# Changing an antibody Fv against YhbY

The starting design is an antibody Fv set against YhbY, an RNA-binding protein involved in ribosome assembly.

Target: MSSLSPKEKRRLADSVQQEAPHVHVGKRGLCSEVLDEIDRQLEAREVIKVRILKSALQVENCDRKTLAKKLAEAVGAEILDIRGLTAVLYRKRRLYKR

Starting design: VH: QVQLQQSGPGLVKPSQTLSLTCAISGDSISNSYYYWNWIRQSPSRGLEWLGRIYVGDSPSNDYALSVKSRITINPDTSKNQFSLQLNSVTPEDTAVYYCARMPRYGRPGFDIWGQGTLVTVSS VL: DIQMTQSPSSLSASVGDRVTITCRASQTVDNVLAWYQQKPGKAPKLLIYAADNLQSGVPSRFSGSGSGTDFTLTISSLQPEDFATYYCQQANEGPTFGQGTKVEIK

Predicted complex (target, then binder):
Amino acid sequence: MSSLSPKEKRRLADSVQQEAPHVHVGKRGLCSEVLDEIDRQLEAREVIKVRILKSALQVENCDRKTLAKKLAEAVGAEILDIRGLTAVLYRKRRLYKR
Amino acid sequence: QVQLQQSGPGLVKPSQTLSLTCAISGDSISNSYYYWNWIRQSPSRGLEWLGRIYVGDSPSNDYALSVKSRITINPDTSKNQFSLQLNSVTPEDTAVYYCARMPRYGRPGFDIWGQGTLVTVSS
Amino acid sequence: DIQMTQSPSSLSASVGDRVTITCRASQTVDNVLAWYQQKPGKAPKLLIYAADNLQSGVPSRFSGSGSGTDFTLTISSLQPEDFATYYCQQANEGPTFGQGTKVEIK
């Protein structure tokens, strides 16, 4: 797990607060296509905003906080913030030599 | 707690099939977040990954090239288990065999291992 | 296959020593590198994933560093329970393991 301090987590979460969600999770739930997309976005951005649609909660049969935790576990990410139906995830990208 | 429990015979004759089973407790074999793997360890080859299965929305198998012609890994979802079959064994296949779990995304590493099974292929 | 080469093959150390083990990949594995500890008769135990991330429940005296082809596992102050064999493993392509480094009592 990363060693981000609470201050660092807040700063990173705030950095994407005004952005549109980078990924939506809907009626397909946490299927491979959705996880692949989240994985790609995490690798590109490190910090992403995920919109959890109510249909995702129904398909996964859980509340928003539980779904966010399942998602973070599934993609090896840390949750920086959960507000309403939005989760902010962080994962350090694979290092490319340059 | 997730645990992997191995079972199967420890002695196999040359040219026969090595068969092992790994039972999963505390998690589902159909959990879409993980690959389920077989790994072996011998003095001559060290630790050697043999193959894996994914048992989720798009099931798949991947096998190491060195054993691809002889290996099969099958799930049994009703028993929450997966198996290893290695055909046409020789004494070179003598090793301790492990099953292990690895996340599909983000955290590359075998985080849960079975207890290990020594399989001796007698000459 | 990506070949993983560890150095040294074995070492002798005393309790309290700083121990450093290296792992070199035949081609880049980015940071997709894990370290394991194995004691006789037991399965390997994951210590470090993604080059420098400590697995839950692993003492903080263990640390990893490196990227690309060169990686290091460090034990800052060796304890009696740390005498074991250590393996690196890449998962950037089909998983391959280093040959191991045995850490013995001096």
């Amino acid at each position: 797990m990363s060693s981000l301090s609470p201050k660092e987590k807040r700063r990173l979460a705030d950095s994407v607060q005004q952005e549109a969600p980078h990924v939506h999770v809907g009626k397909r739930g946490l299927c491979s296509e959705v996880l692949d997309e989240i994985d790609r976005q995490l690798e590109a951005r490190e910090v992403i905003k995920v919109r959890i649609l109510k249909s995702a909660l129904q398909v996964e049969n859980c509340d928003r906080k539980t779904l966010a935790k399942k998602l973070a576990e599934a993609v090896g990410a840390e949750i920086l913030d959960i507000r309403g139906l939005t989760a902010v995830l962080y994962r350090k990208r694979r290092l490319y030599k340059r | 707690q997730v645990q992997l429990q191995q079972s199967g015979p420890g002695l196999v004759k040359p040219s026969q099939t090595l068969s092992l089973t790994c039972a999963i407790s505390g998690d589902s074999i159909s959990n879409s977040y993980y690959y389920w793997n077989w790994i072996r360890q011998s003095p001559s080859r060290g630790l050697e990954w043999l193959g894996r299965i994914y048992v989720g929305d798009s099931p798949s198998n991947d096998y190491a090239l060195s054993v691809k012609s002889r290996i099969t890994i099958n799930p049994d979802t009703s028993k929450n288990q997966f198996s290893l079959q290695l055909n046409s064994v020789t004494p070179e296949d003598t090793a301790v065999y492990y099953c292990a779990r690895m996340p599909r995304y983000g955290r590359p590493g075998f985080d849960i291992w079975g207890q290990g099974t020594l399989v001796t292929v007698s000459s | 296959d990506i070949q993983m080469t560890q150095s040294p093959s074995s070492l002798s150390a005393s309790v309290g020593d700083r121990v450093t083990i290296t792992c070199r990949a035949s081609q880049t594995v980015d940071n997709v590198l894990a370290w394991y500890q194995q004691k006789p008769g037991k399965a390997p135990k994951l210590l470090i994933y993604a080059a420098d991330n400590l697995q839950s429940g692993v003492p903080s005296r263990f640390s990893g560093s490196g990227s690309g082809t060169d990686f290091t596992l460090t034990i800052s102050s060796l304890q009696p329970e740390d005498f074991a064999t250590y393996y690196c493993q890449q998962a950037n392509e089909g998983p391959t393991f280093g040959q191991g480094t045995k850490v013995e009592i001096k």

Residues are numbered sequentially along each chain, not by an antibody scheme. All structures and effects on binding here are computed, not measured.

The heavy chain sits on the target's helices: its Y33 and Y105 rest against target L35 and A74, while its Y54, D57 and R104 hydrogen-bond to target S32. The light chain meets the target's loops at M1, K92 and R94. Each variant is compared with the working design, the best so far.

## 1. Heavy-chain R104L and G106E

In CDR-H3, R104 hydrogen-bonds to target S32, and G106 grazes target V75 and R91. Do R104L and G106E together leave predicted binding intact?

No, they impair it severely, and no reliable pose emerges. The lost hydrogen bond or crowding at 106 could be responsible.

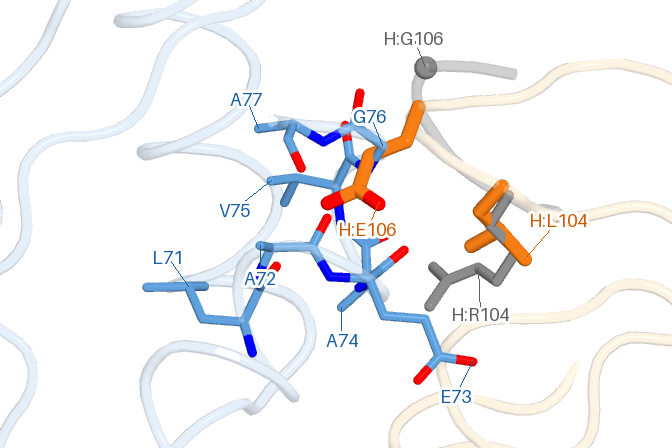
Heavy-chain R104L and G106E, laid onto the earlier pose near target A74, V75 and G76, with old side chains gray, new ones orange and target residues blue. Dashes in these pictures mark polar contacts in a single prediction; the text goes by what most predictions agree on, which may be fewer bonds.

## 2. Light-chain N53D

N53, in CDR-L2, only brushes target M1. Does N53D make this a weaker predicted binder?

Not weaker; stronger, in fact. Aspartate forms a salt bridge with target K92, probably profiting from a charge that asparagine lacks. This becomes the working design.

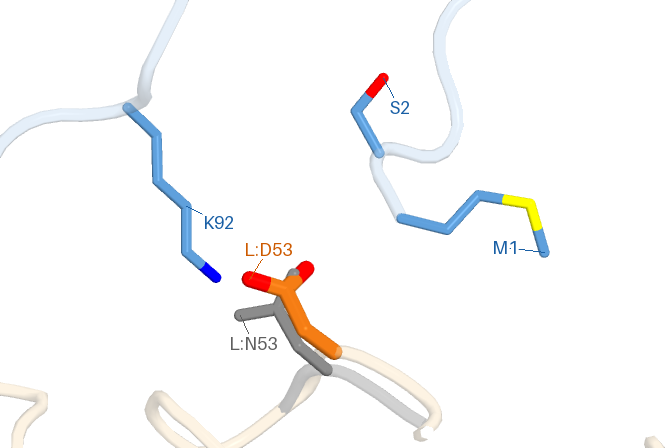
Light-chain N53D with target M1, S2 and K92.

## 3. Heavy-chain Y105W

Y105, in CDR-H3, lies against target L35, D36, D39, A74 and V75, and hydrogen-bonds to D36. How does predicted affinity respond to Y105W?

It falls sharply, and the placement becomes uncertain. Tryptophan may be too bulky here, and it lacks tyrosine's hydroxyl.

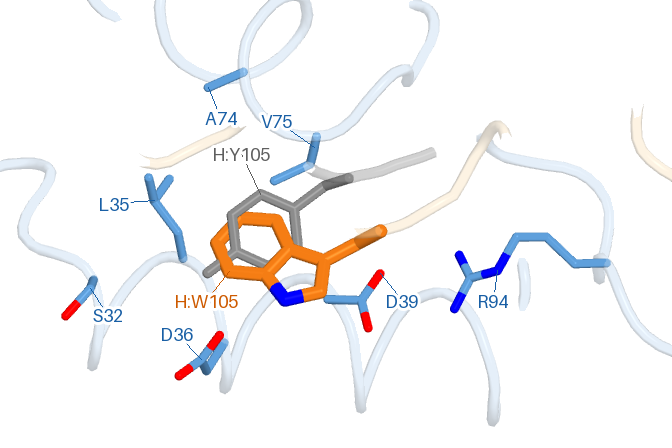
Heavy-chain Y105W with target L35, D36, D39 and V75.

## 4. Heavy-chain P103L

P103, in CDR-H3, makes no lasting target contact. Would P103L disrupt modelled binding?

No, it enhances it. Leucine reaches target A74, plausibly extending the hydrophobic contact, and light-chain D30 settles against target R94. The change is kept.

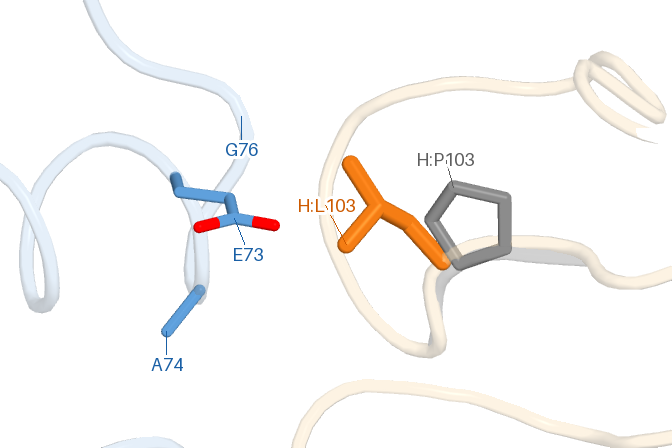
Heavy-chain P103L with target E73, A74 and G76.

## 5. Light-chain D53S

D53 has its salt bridge to target K92. Does D53S leave predicted binding intact?

No, it impairs it. Serine loses steady contact, and the backbone of light-chain A50 no longer hydrogen-bonds to K92. New packing between light-chain S67 and target L95 apparently cannot compensate, so aspartate stays.

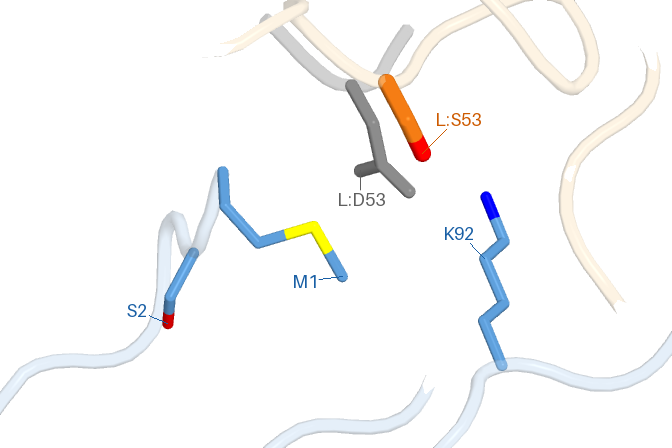
Light-chain D53S with target M1, S2 and K92.

## 6. Heavy-chain Y105F and light-chain D52L

Y105 hydrogen-bonds to target D36, and D52, in CDR-L2, forms a salt bridge with target K92. Do Y105F and D52L make a weaker predicted binder?

Yes, a weaker one. Phenylalanine keeps the packing without the hydrogen bond, and leucine lets go of K92. Other contacts shift too, but either polar loss could explain the decline.

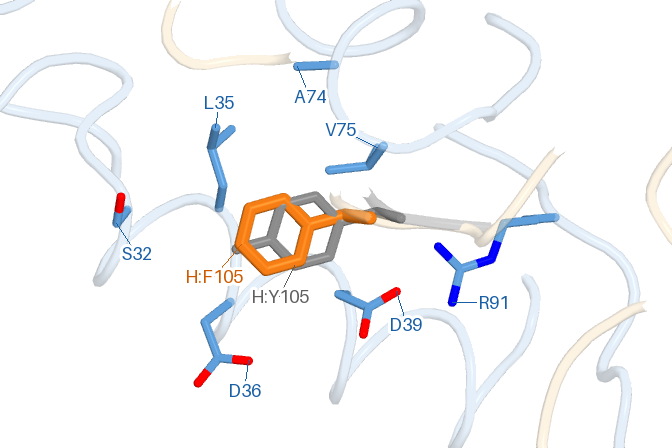
Heavy-chain Y105F with target L35, D36, D39 and V75.

## 7. Heavy-chain R104K and light-chain D30N

R104 now only skims target S32, while D30, in CDR-L1, rests on target R94 and L95. What happens to predicted affinity with R104K and D30N?

It falls. Lysine finds no stable contact, and asparagine keeps L95 but leaves R94. This variant cannot separate the two effects.

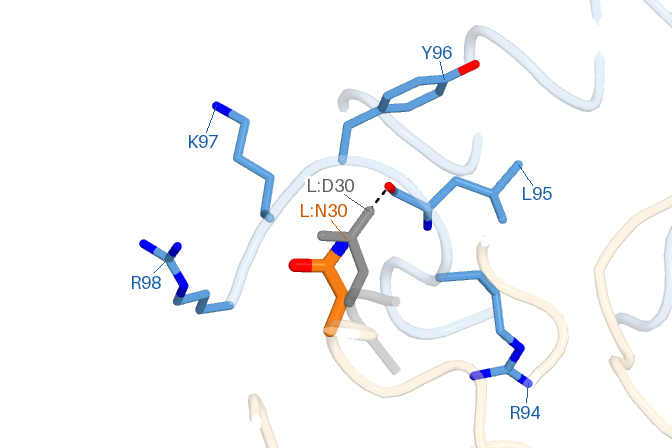
Light-chain D30N with target R94, L95 and Y96.

## 8. Heavy-chain G106K

G106 lightly touches target D39, V75 and R91. Would G106K disrupt modelled binding?

Yes, badly. Lysine presses against target R91 and R94, bringing like charges together, and light-chain N31 loses its hydrogen bond to the backbone of target R93. Both bulk and repulsion probably hurt.

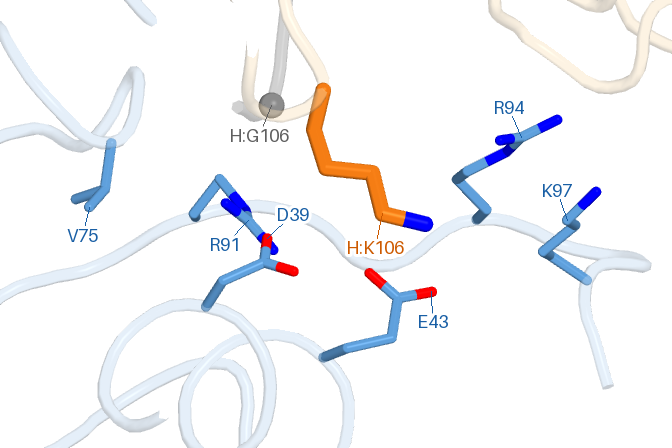
Heavy-chain G106K with target D39, R91 and R94.

## 9. Light-chain D53F

D53 still pairs with target K92. Does D53F leave predicted binding intact?

No, it impairs it greatly. Phenylalanine lies against K92 but cannot balance its charge. Hydrogen bonds from light-chain Y49 to target M1 and from light-chain A50 to K92 also vanish, suggesting that the ring disturbs its neighbours.

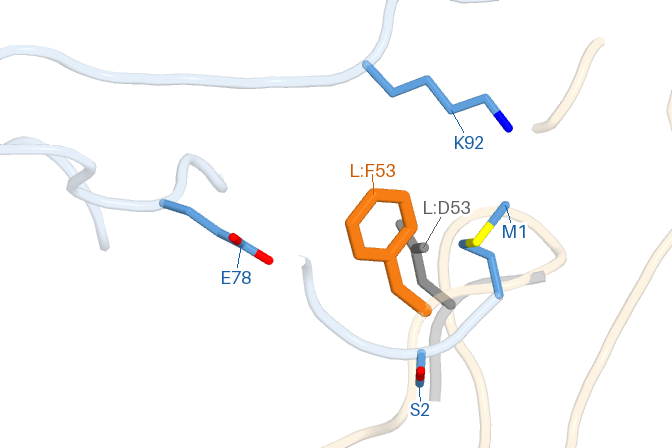
Light-chain D53F with target M1, E78 and K92.

## 10. Light-chain P95L

P95, in CDR-L3, has no regular contact with the target. Does P95L make a weaker predicted binder?

Not weaker, just about equivalent. Leucine makes no steady contact either, which likely explains the tolerance. The working design keeps proline.

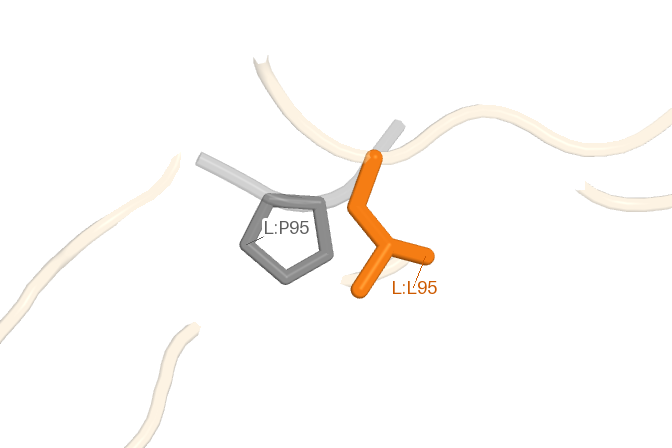
Light-chain P95L, with no target residue close enough to draw.

## 11. Heavy-chain D57M

D57, in CDR-H2, hydrogen-bonds to the side chain and backbone of target S32. How does predicted affinity respond to D57M?

It falls steeply. Methionine loses contact, presumably because a long nonpolar side chain cannot replace a short hydrogen-bond acceptor.

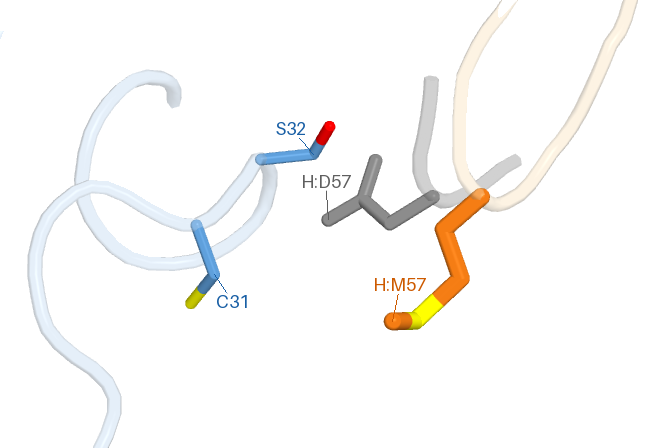
Heavy-chain D57M with target C31 and S32.

## 12. Heavy-chain Y33E

Y33, in CDR-H1, nestles against target L35, E73 and A74. Would Y33E disrupt modelled binding?

Yes, heavily, leaving no dependable pose. Glutamate removes a broad packing surface and would bring negative charge near target E73, both plausible costs.

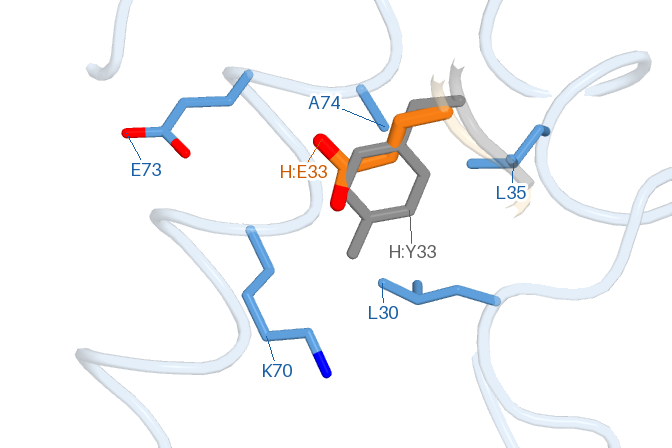
Heavy-chain Y33E with target L35, E73 and A74.

## 13. Heavy-chain N31L and R107P

Neither N31, in CDR-H1, nor R107, in CDR-H3, holds a steady target contact at this point. Do N31L and R107P leave predicted binding intact?

Yes, and they improve it. Leucine stays clear of the target, and proline just grazes target R94. Heavy-chain S32 now packs against target S32, which loses its hydrogen bond from heavy-chain Y54.

These contacts do not clearly explain the gain. Proline may stiffen the loop or remove an unhelpful positive charge, but neither change is tested alone. Both enter the working design.

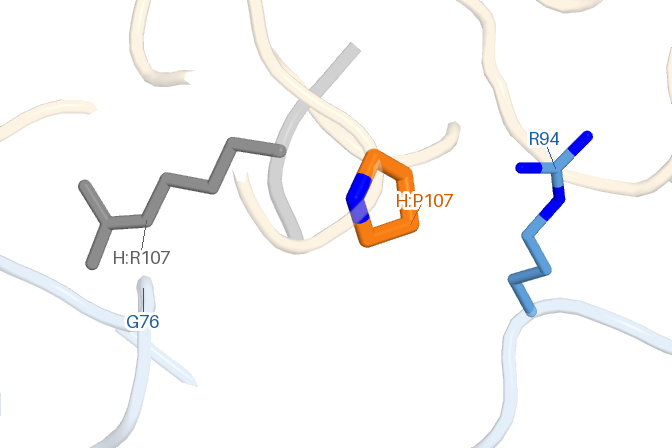
Heavy-chain R107P with target G76 and R94.

## 14. Heavy-chain S32L and Y34P

In CDR-H1, S32 hydrogen-bonds to the backbone of target L30 and touches target S32, while Y34 now lacks steady contact. Do S32L and Y34P make a weaker predicted binder?

Yes, much weaker. Leucine trades the hydrogen bond for packing on target C31 and L35, and proline stays out of contact. Heavy-chain Y33 loses target L35 and heavy-chain L103 loses target A74, so the pair may distort the loop.

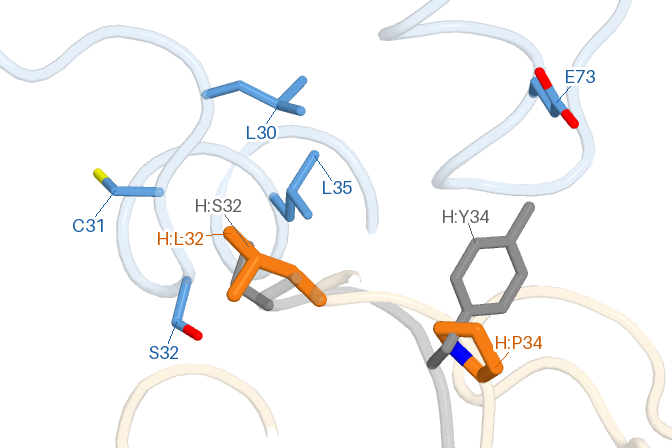
Heavy-chain S32L and Y34P with target L30, C31, S32 and L35.

## 15. Light-chain D30N

D30 now forms a salt bridge with target R94 and rests on target L95. What happens to predicted affinity with D30N alone?

It holds about steady. Asparagine only brushes those residues, but the backbone of heavy-chain G106 gains a hydrogen bond to R94, perhaps compensating. This hints that R104K caused the decline in variant 7, though the background differs. The working design retains aspartate.

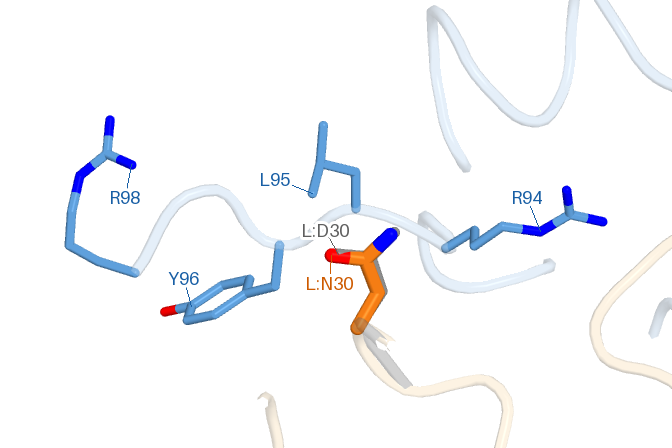
Light-chain D30N with target R94, L95 and Y96.

## 16. Heavy-chain Y33L

Y33 covers target L35 and A74. Would Y33L disrupt modelled binding?

Yes, severely, with no convincing pose. Since leucine fares poorly just as glutamate does, hydrophobicity alone seems insufficient, and tyrosine's size and shape probably matter.

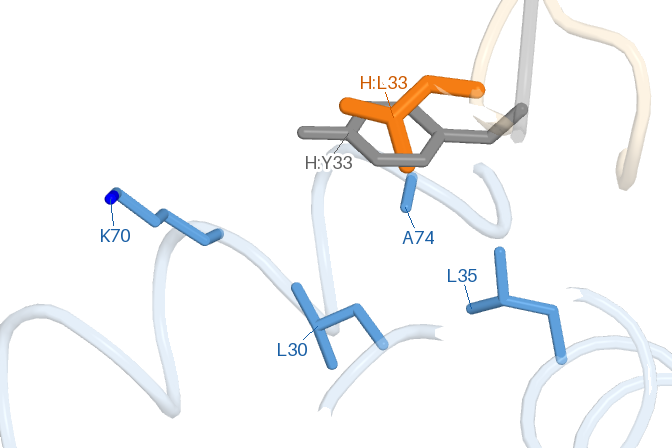
Heavy-chain Y33L with target L30, L35 and A74.

## 17. Light-chain V32P

V32, in CDR-L1, leans on target R94. Does V32P leave predicted binding intact?

No, it impairs it. Proline still touches R94, but neighbouring light-chain N31 loses its hold on target R93 and R94. Proline's constrained backbone may reshape the loop.

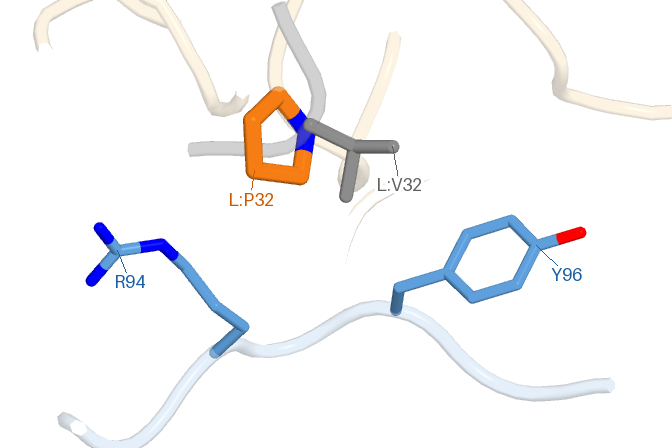
Light-chain V32P with target R94 and Y96.

## 18. Heavy-chain G106N

G106 still sits lightly against target D39, V75 and R91. Does G106N make a weaker predicted binder?

Yes, a weaker one, although asparagine hydrogen-bonds to the backbone of target G76 and packs against R91. These contacts do not explain the loss. With lysine also unfavorable, the loop may need glycine's small size or flexibility.

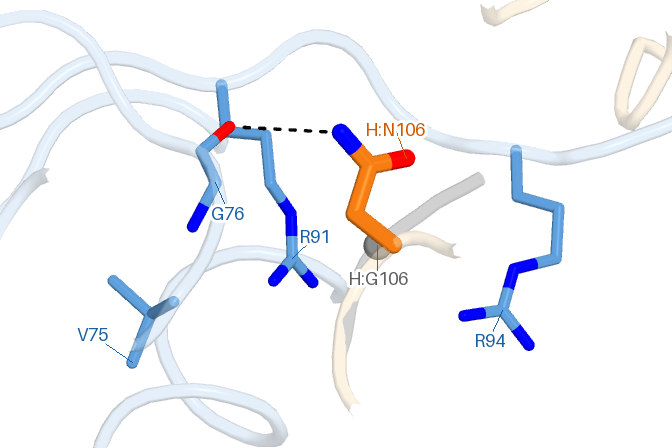
Heavy-chain G106N with target V75, G76, R91 and R94.

## The resulting design

The best design is variant 13, carrying light-chain N53D and heavy-chain P103L, N31L and R107P. It is predicted to bind far better than the start, with a confidently modelled interface.

Sequence: VH: QVQLQQSGPGLVKPSQTLSLTCAISGDSISLSYYYWNWIRQSPSRGLEWLGRIYVGDSPSNDYALSVKSRITINPDTSKNQFSLQLNSVTPEDTAVYYCARMLRYGPPGFDIWGQGTLVTVSS VL: DIQMTQSPSSLSASVGDRVTITCRASQTVDNVLAWYQQKPGKAPKLLIYAADDLQSGVPSRFSGSGSGTDFTLTISSLQPEDFATYYCQQANEGPTFGQGTKVEIK

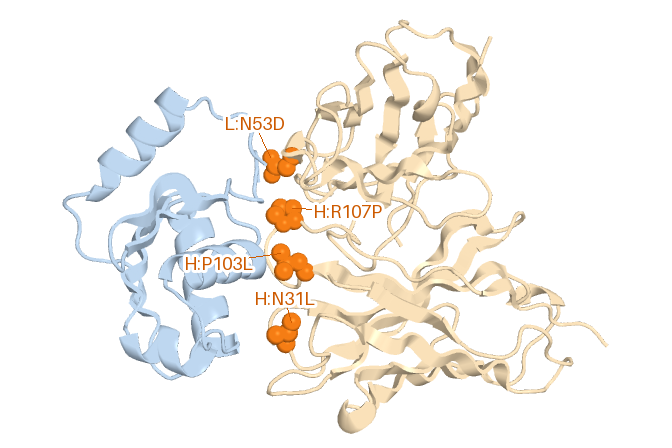
The whole final complex, with the target pale blue, the binder pale orange and side chains that differ from the start as orange spheres.

## What this target wants

On the helices, the predictions favor heavy-chain tyrosines at 33, over target L35 and A74, and at 105, against target L35, D36, D39 and V75. Leucine at heavy-chain 103 adds packing on A74. Around target L30 and S32, they favor short hydrogen-bonding side chains: heavy-chain D57 and, less certainly, heavy-chain S32.

At target K92, they favor negative charge, clearly at light-chain 53 and possibly at 52. Light-chain N31 and V32 hold the target's R93–R94 stretch, while light-chain 30 accepts aspartate or asparagine. Heavy-chain L31 and P107 are supported only as a pair.

The predictions argue against replacing either of those tyrosines, adding a side chain at heavy-chain 106 (especially a positive one near target R91 and R94), putting proline at light-chain 32, or exchanging the aspartates at heavy-chain 57 and light-chain 53 for hydrophobic residues.